The starting design is a 119-residue nanobody, modelled against a bacterial DUF4258 domain-containing protein, where it sits mostly on loops.

Target sequence: MHIDTLTFIKACIKHRKILWTYHVNMRLKKRFIPRDAILFSVNTYEIIEEYPRDKYLPSYLIYAAYKDLIIHIQIAVDINNDSITIVTAYRPTLDKWEMDLKTRRKP

Starting nanobody: QVQLQESGGGLVQAGGSLRLSCAASGYTLIFTLMAWYRQAPGKEREFVAAIWRFGKMIYADSVKGRFTISRDNAKNTVYLQMNSLKPEDTAVYYCAALNVIRKVLNGYWGQGTQVTVSS

This is the structural model for those sequences.
């Protein structure tokens, strides 16, 4: 069965096939990003960048909206193990992103 | 309709100071983010400073230590205190604001105010 990457990511979120590392949990705490901002924003997900040559697994940058919070979530996709890993998440800044918070500013 | 209006621009000598203000109308809630941008003739609009509703501030490297952004949520107003002004700061300064309504991000721009710094 073939599904696109965003559909796979959403399915993993909805079925809780997510790896949460110690490092990611520490980053979310420091940045005041609740797990709910990742888990309950799935219907707003958009892939805004792709990193197919990432070191271990291909990863994707997801734009998400939860309440009044906009976050970016970098998600590594592991098709073979039917799971995803949250690599990092952050609030995008206007020094690096355009006003749409989806388009990276040119250096 | 949300409208942003800048004020406080003008002509000032190098080393001087100006304080810009930007007042919002047509929106009674608190913006998620308010920001200042600037555009010099022949250049692209560039980021200057931003402030989140809860006080976190980000500055462009070129203005750190000289400019201070602040906001008054009761007045729906953002300020830019510009000290130690240089001729390179000459530009039209634009206010911007972002809100999220029903999970949709909306952005607004002001009309701009001219700042001219003479040597």
């Amino acid at each position: 069965m073939h599904i696109d990457t965003l559909t796979f990511i959403k399915a993993c979120i909805k079925h809780r096939k997510i790896l949460w590392t110690y490092h990611v949990n520490m980053r979310l705490k420091k940045r005041f990003i609740p797990r709910d901002a990742i888990l309950f924003s799935v219907n707003t997900y958009e892939i805004i960048e792709e990193y197919p040559r990432d070191k271990y697994l291909p990863s994707y940058l997801i734009y998400a909206a939860y309440k009044d919070l906009i976050i970016h979530i970098q998600i590594a996709v592991d098709i073979n193990n039917d799971s995803i890993t949250i690599v990092t998440a952050y609030r995008p800044t206007l020094d690096k992103w355009e006003m749409d918070l989806k388009t990276r500013r040119k250096p | 309709q949300v409208q942003l209006q800048e004020s406080g621009g003008g002509l000032v000598q190098a080393g001087g100071s100006l304080r810009l203000s930007c007042a919002a109308s047509g929106y009674t809630l608190i913006f998620t983010l308010m920001a200042w941008y600037r555009q010099a003739p022949g250049k692209e609009r560039e980021f200057v400073a931003a402030i989140w509703r809860f006080g976190k501030m980000i500055y462009a490297d070129s203005v750190k230590g000289r400019f201070t952004i602040s906001r008054d949520n009761a007045k729906n107003t953002v300020y830019l205190q510009m000290n130690s002004l240089k001729p390179e700061d000459t530009a039209v300064y634009y206010c911007a604001a972002l809100n999220v309504i029903r999970k949709v991000l909306n952005g607004y721009w002001g009309q701009g105010t001219q700042v001219t710094v003479s040597s």

Numbering runs sequentially along each chain, not by an antibody scheme. The nanobody's L33, F47, A50 and L98 gather around target L94, while its Y37, A96, L98 and W109 surround target M99. In CDR2, R53 forms a salt bridge with target D68 and I58 meets target D95. In CDR3, V100 lies against target D68 and I70, K103 against target T44, and L105 against target D100 and L101.

Every structure and every effect on binding here is computed, not measured. Each variant is built on and compared with the baseline, the best design so far.

## Variant 1

What is the predicted verdict on T32R: tighter, looser or the same binding?

Result: Much looser. In CDR1, T32 only grazes target D68, yet with arginine the nanobody has no reliable placement. The long side chain may not fit, despite the opposite charge nearby.

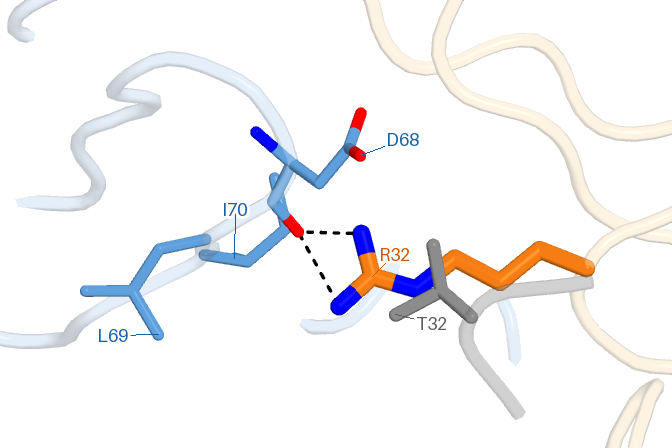
T32R near target D68, L69 and I70, with the old side chain gray, the new one orange and target residues blue. The close-ups each come from a single predicted structure, whose polar contacts are dashed; some don't hold up in repeat predictions, and the text doesn't count them.

## Variant 2

Is the A96G variant predicted to bind more strongly?

Result: No, far more weakly. The nanobody's A96 rests on target M99, and glycine leaves the complex uncertain. Losing the methyl group may open a gap or loosen the base of CDR3.

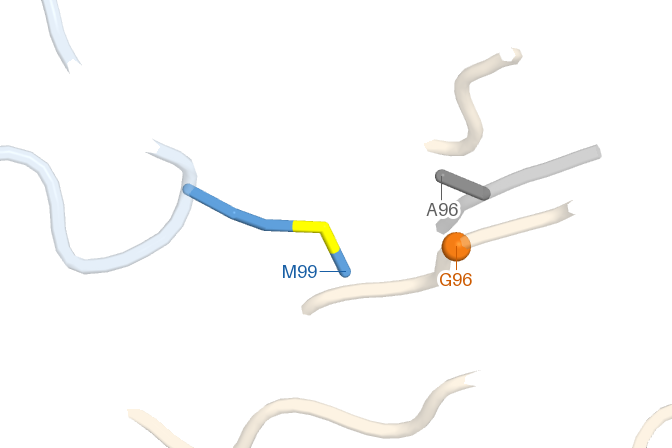
A96G beside target M99.

## Variant 3

Does K103L improve predicted recognition of the target?

Result: Yes, recognition improves. Lysine meets only target T44, whereas leucine also reaches A65, Y66 and K67. A branched, nonpolar side chain probably settles better on this patch than a flexible, charged one. K103L joins the baseline.

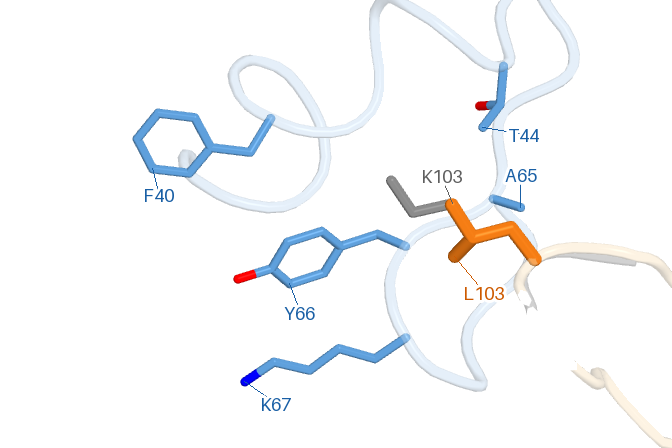
K103L with target F40, T44, A65, Y66 and K67.

## Variant 4

Do L103F and L105F together make modelled binding tighter, looser or the same?

Result: Much looser. The nanobody's L103 covers the patch around target A65, and its L105 touches target I70, D100 and L101. With two phenylalanines, no dependable arrangement emerges. Either ring, or both, may be too bulky.

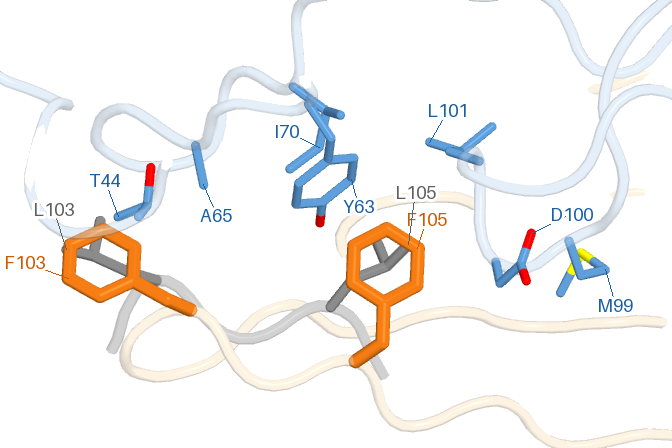
L103F and L105F amid target T44, Y63, A65, I70, M99, D100 and L101.

## Variant 5

With L103 in place, is T32R predicted to strengthen binding?

Result: No, it again appears far weaker. Threonine's faint contact with target D68 gives way to an uncertain complex, so leucine at 103 does not make arginine tolerable.

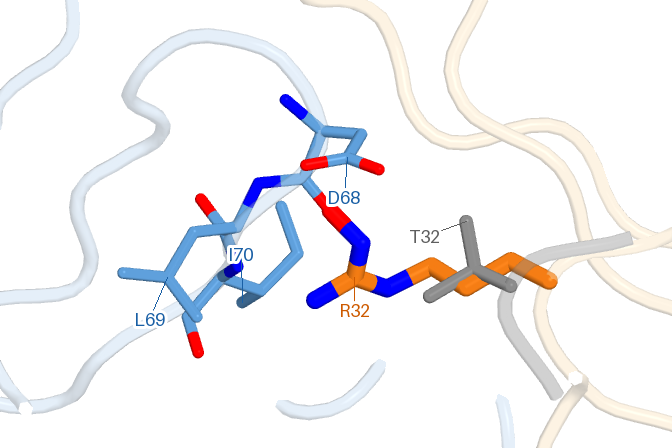
T32R beside target D68, L69 and I70.

## Variant 6

Does L98Y improve computed recognition?

Result: No, recognition worsens sharply. The nanobody's L98 nestles against target M99 and L101, and the tyrosine variant cannot be placed reliably. This greasy spot may lack room for a ring with a polar tip.

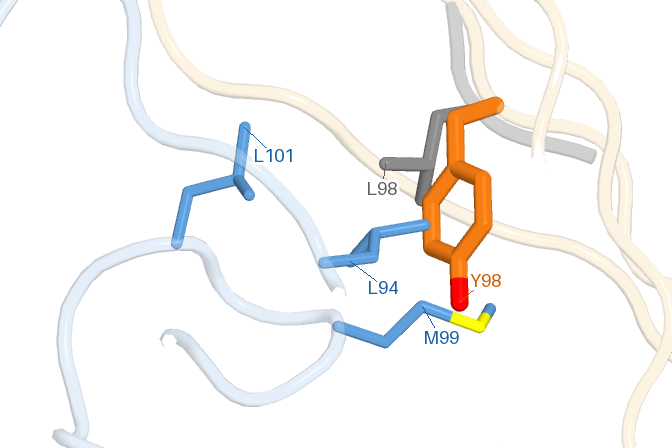
L98Y laid onto the earlier design's pose, with target L94, M99 and L101.

## Variant 7

What is the prediction for I58S: tighter, looser or the same?

Result: Tighter. Isoleucine touches target T93 and D95. Serine keeps only D95, while nanobody A50 regains contact with target L94. A small polar group plausibly suits the aspartate better than a hydrocarbon does. I58S is carried forward.

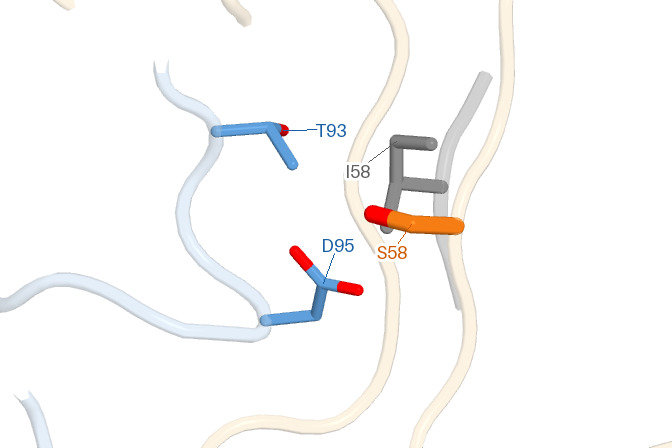
I58S beside target T93 and D95.

## Variant 8

Is the V100L variant expected to bind more strongly?

Result: No, much more weakly. Leucine meets target D68 and I70 just as valine does, but nanobody T32 loses a hydrogen bond to the D68 backbone, and nanobody L98 parts from target L94. The different shape may push these neighbours out of position.

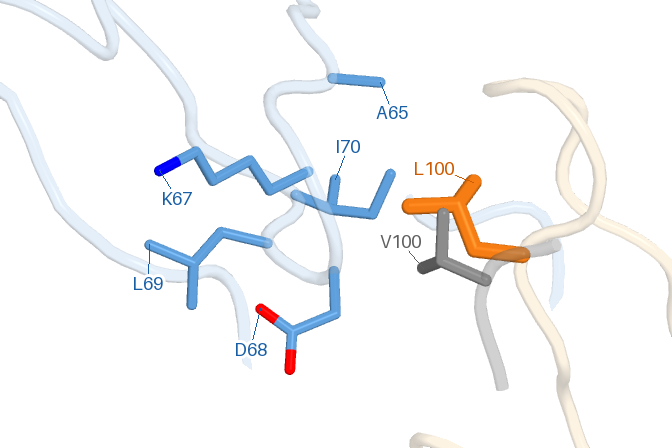
V100L with target A65, K67, D68, L69 and I70.

## Variant 9

Does V100S confer better predicted recognition?

Result: No, it is far worse. Valine's fit against target D68 and I70 is replaced by an unsettled complex. Serine probably offers too little nonpolar surface to cover I70.

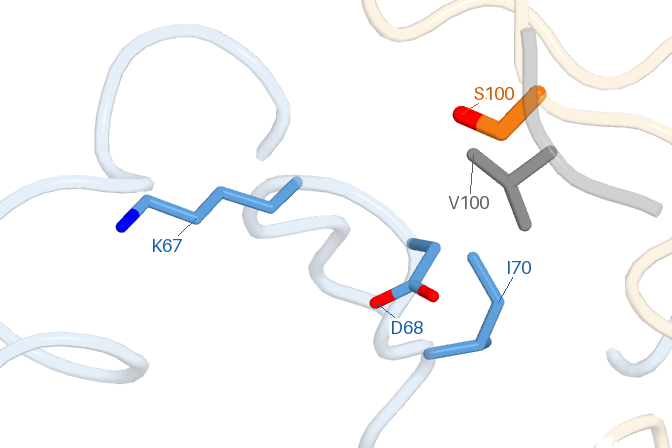
V100S near target K67, D68 and I70.

## Variant 10

Is computed binding tighter, looser or the same with V100L and L103W?

Result: Much looser. The baseline's V100 touches target D68 and I70, and its L103 touches target A65, Y66 and K67. The variant finds no convincing position. V100L is already damaging alone, so tryptophan's own effect is unknown.

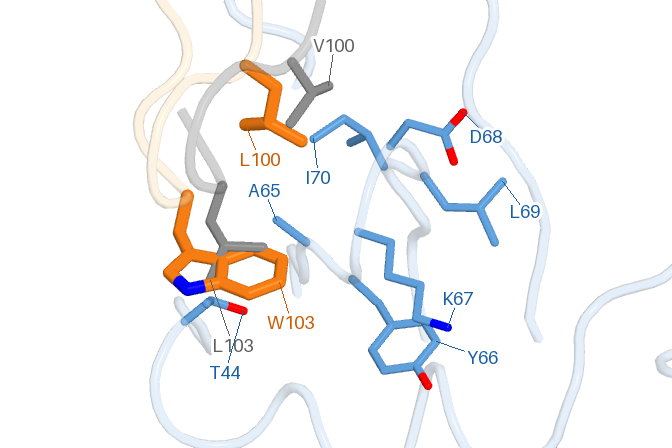
V100L and L103W with target T44 and A65 through I70.

## Variant 11

Are L33H and W52D together predicted to strengthen binding?

Result: No, it appears comparable. The nanobody's L33 skims target P92, T93 and L94, and its W52 leans on target R91. Neither replacement holds a lasting contact, but nanobody F54 picks up target L69 and R91, perhaps compensating. The baseline stands.

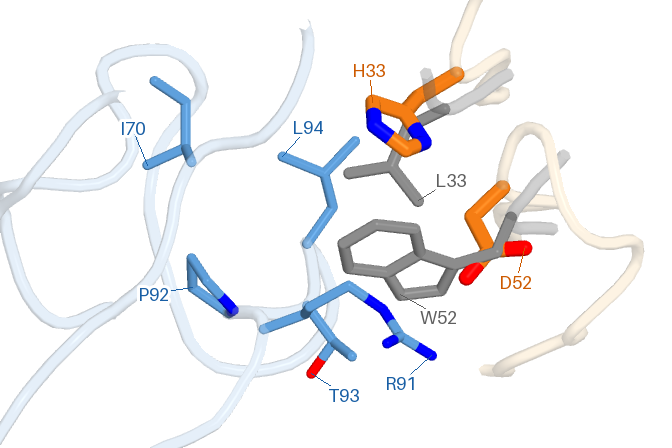
L33H and W52D near target I70, R91, P92, T93 and L94.

## Variant 12

Does W52D alone improve modelled recognition?

Result: Yes, recognition improves. Aspartate forms a salt bridge with target R91, and nanobody F54 gains target F32, L69 and R91. These gains apparently outweigh losing nanobody T32's hydrogen bond to target D68 and nanobody L103's contact with target K67. The comparison suggests that L33H cancels the benefit in the previous variant. W52D joins the baseline.

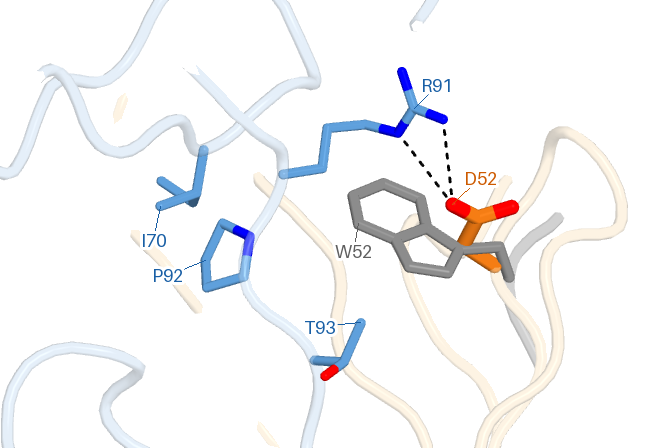
W52D with target I70, R91, P92 and T93.

## Variant 13

What is the predicted verdict on A35L: tighter, looser or the same?

Result: Much looser. The nanobody's A35 just brushes target L94, and leucine leaves the docking in doubt. It may fill space that L94 needs, or disturb the nanobody's own packing.

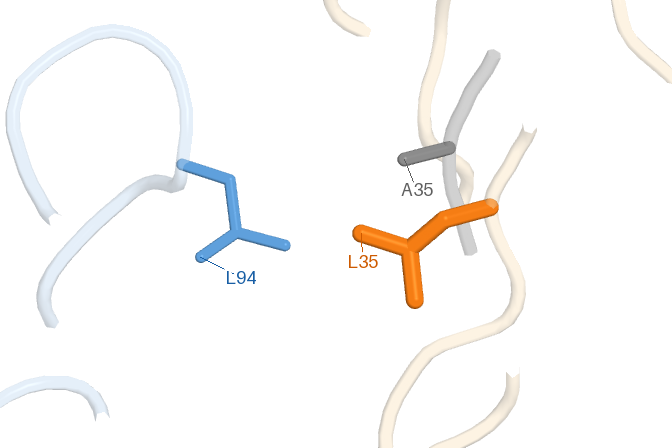
A35L beside target L94.

## Variant 14

Is the F54Y variant predicted to bind more strongly?

Result: No, about equally. Tyrosine keeps phenylalanine's contacts with target F32 and R91 but drops L69. The added hydroxyl seems to bring no net benefit, and F54 stays.

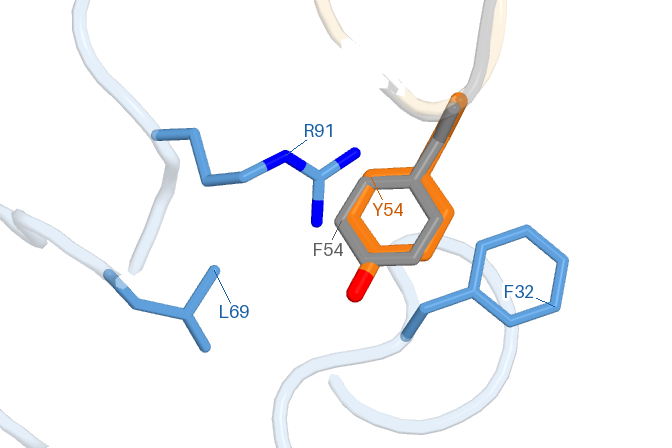
F54Y with target F32, L69 and R91.

## Variant 15

Do L29G and T32I together improve predicted recognition?

Result: Yes, recognition improves. Where threonine only grazes target D68, isoleucine settles against target I70, a plausible hydrophobic match. Nanobody position 29 has no stable target contact before or after, but glycine could reshape CDR1, so neither mutation can take sole credit.

Elsewhere, the nanobody's L33 gains target T93 and its L103 regains target K67. Its D52 loses the salt bridge to target R91, and its F54 leaves target F32 and L69. Both mutations are carried forward.

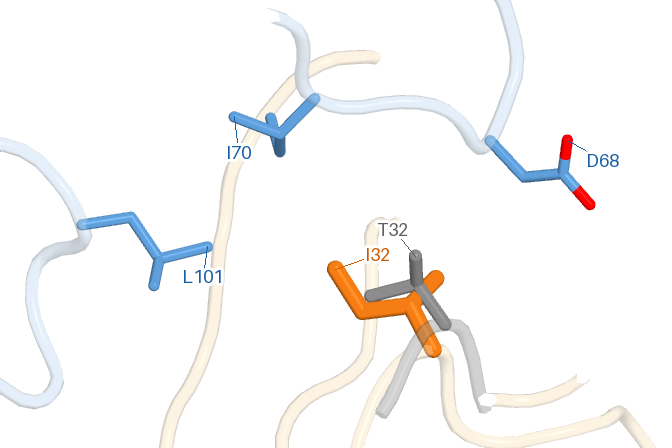
T32I near target D68, I70 and L101.

## Variant 16

With R53Y and V100I, is expected binding tighter, looser or the same?

Result: About the same. Tyrosine gives up the salt bridge to target D68 and finds no regular partner, while isoleucine keeps target D68 and I70 and adds L69. Nanobody I30 gains target D68, and nanobody L103 loses target K67. Gains and losses may cancel, and neither mutation is kept.

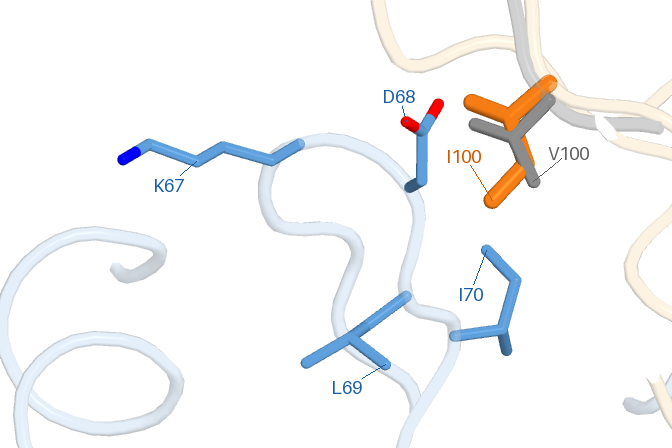
V100I with target K67, D68, L69 and I70.

## Variant 17

Is S58T predicted to strengthen binding?

Result: No, it appears comparable, and S58 stays. Threonine keeps target D95 and adds T93, both of which isoleucine also reaches. This suggests that being small and polar matters more here than touching T93.

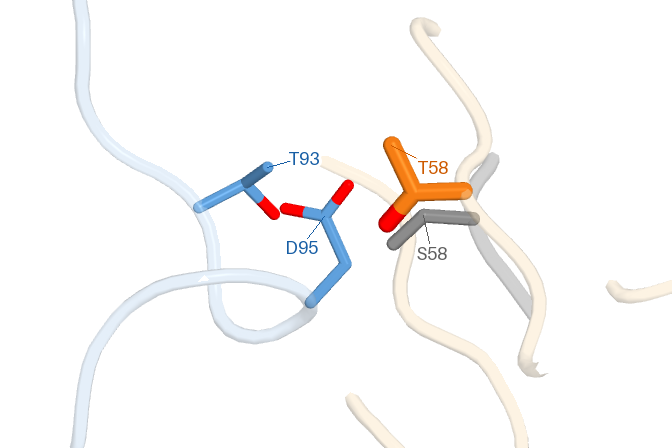
S58T beside target T93 and D95.

## The best design

The top-ranked design carries L29G, T32I, W52D, I58S and K103L. It has a confidently modelled interface and is predicted to bind far better than the start.

Final sequence: QVQLQESGGGLVQAGGSLRLSCAASGYTGIFILMAWYRQAPGKEREFVAAIDRFGKMSYADSVKGRFTISRDNAKNTVYLQMNSLKPEDTAVYYCAALNVIRLVLNGYWGQGTQVTVSS

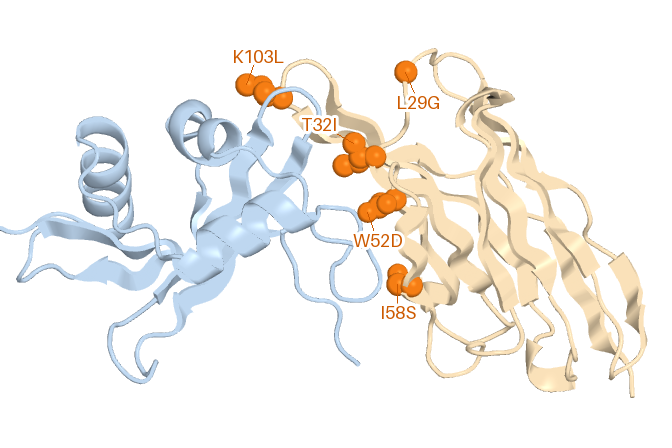
The whole final complex, with the target pale blue, the nanobody pale orange and side chains that differ from the start as orange spheres.

## What does this target want from a binder?

The predictions favor a hydrophobic cradle for target L94, M99 and L101, built from nanobody L33, Y37, F47, A50, A96, L98 and W109. Beside it they favor medium-sized aliphatic side chains: nanobody I32, V100 and L105 around target I70, and nanobody L103 along target A65 to K67.

In CDR2 they favor more polar choices: serine or threonine at 58 facing target D95, and aspartate over tryptophan at 52, although its salt bridge does not persist. Phenylalanine or tyrosine at 54 can cover target R91. Nanobody R53 pairs with target D68, but appears replaceable when R53Y comes with V100I.

On the nanobody, the predictions argue against extra bulk as in A35L and L98Y, arginine at 32, glycine at 96, leucine or serine at 100, and phenylalanine at 103 and 105 together.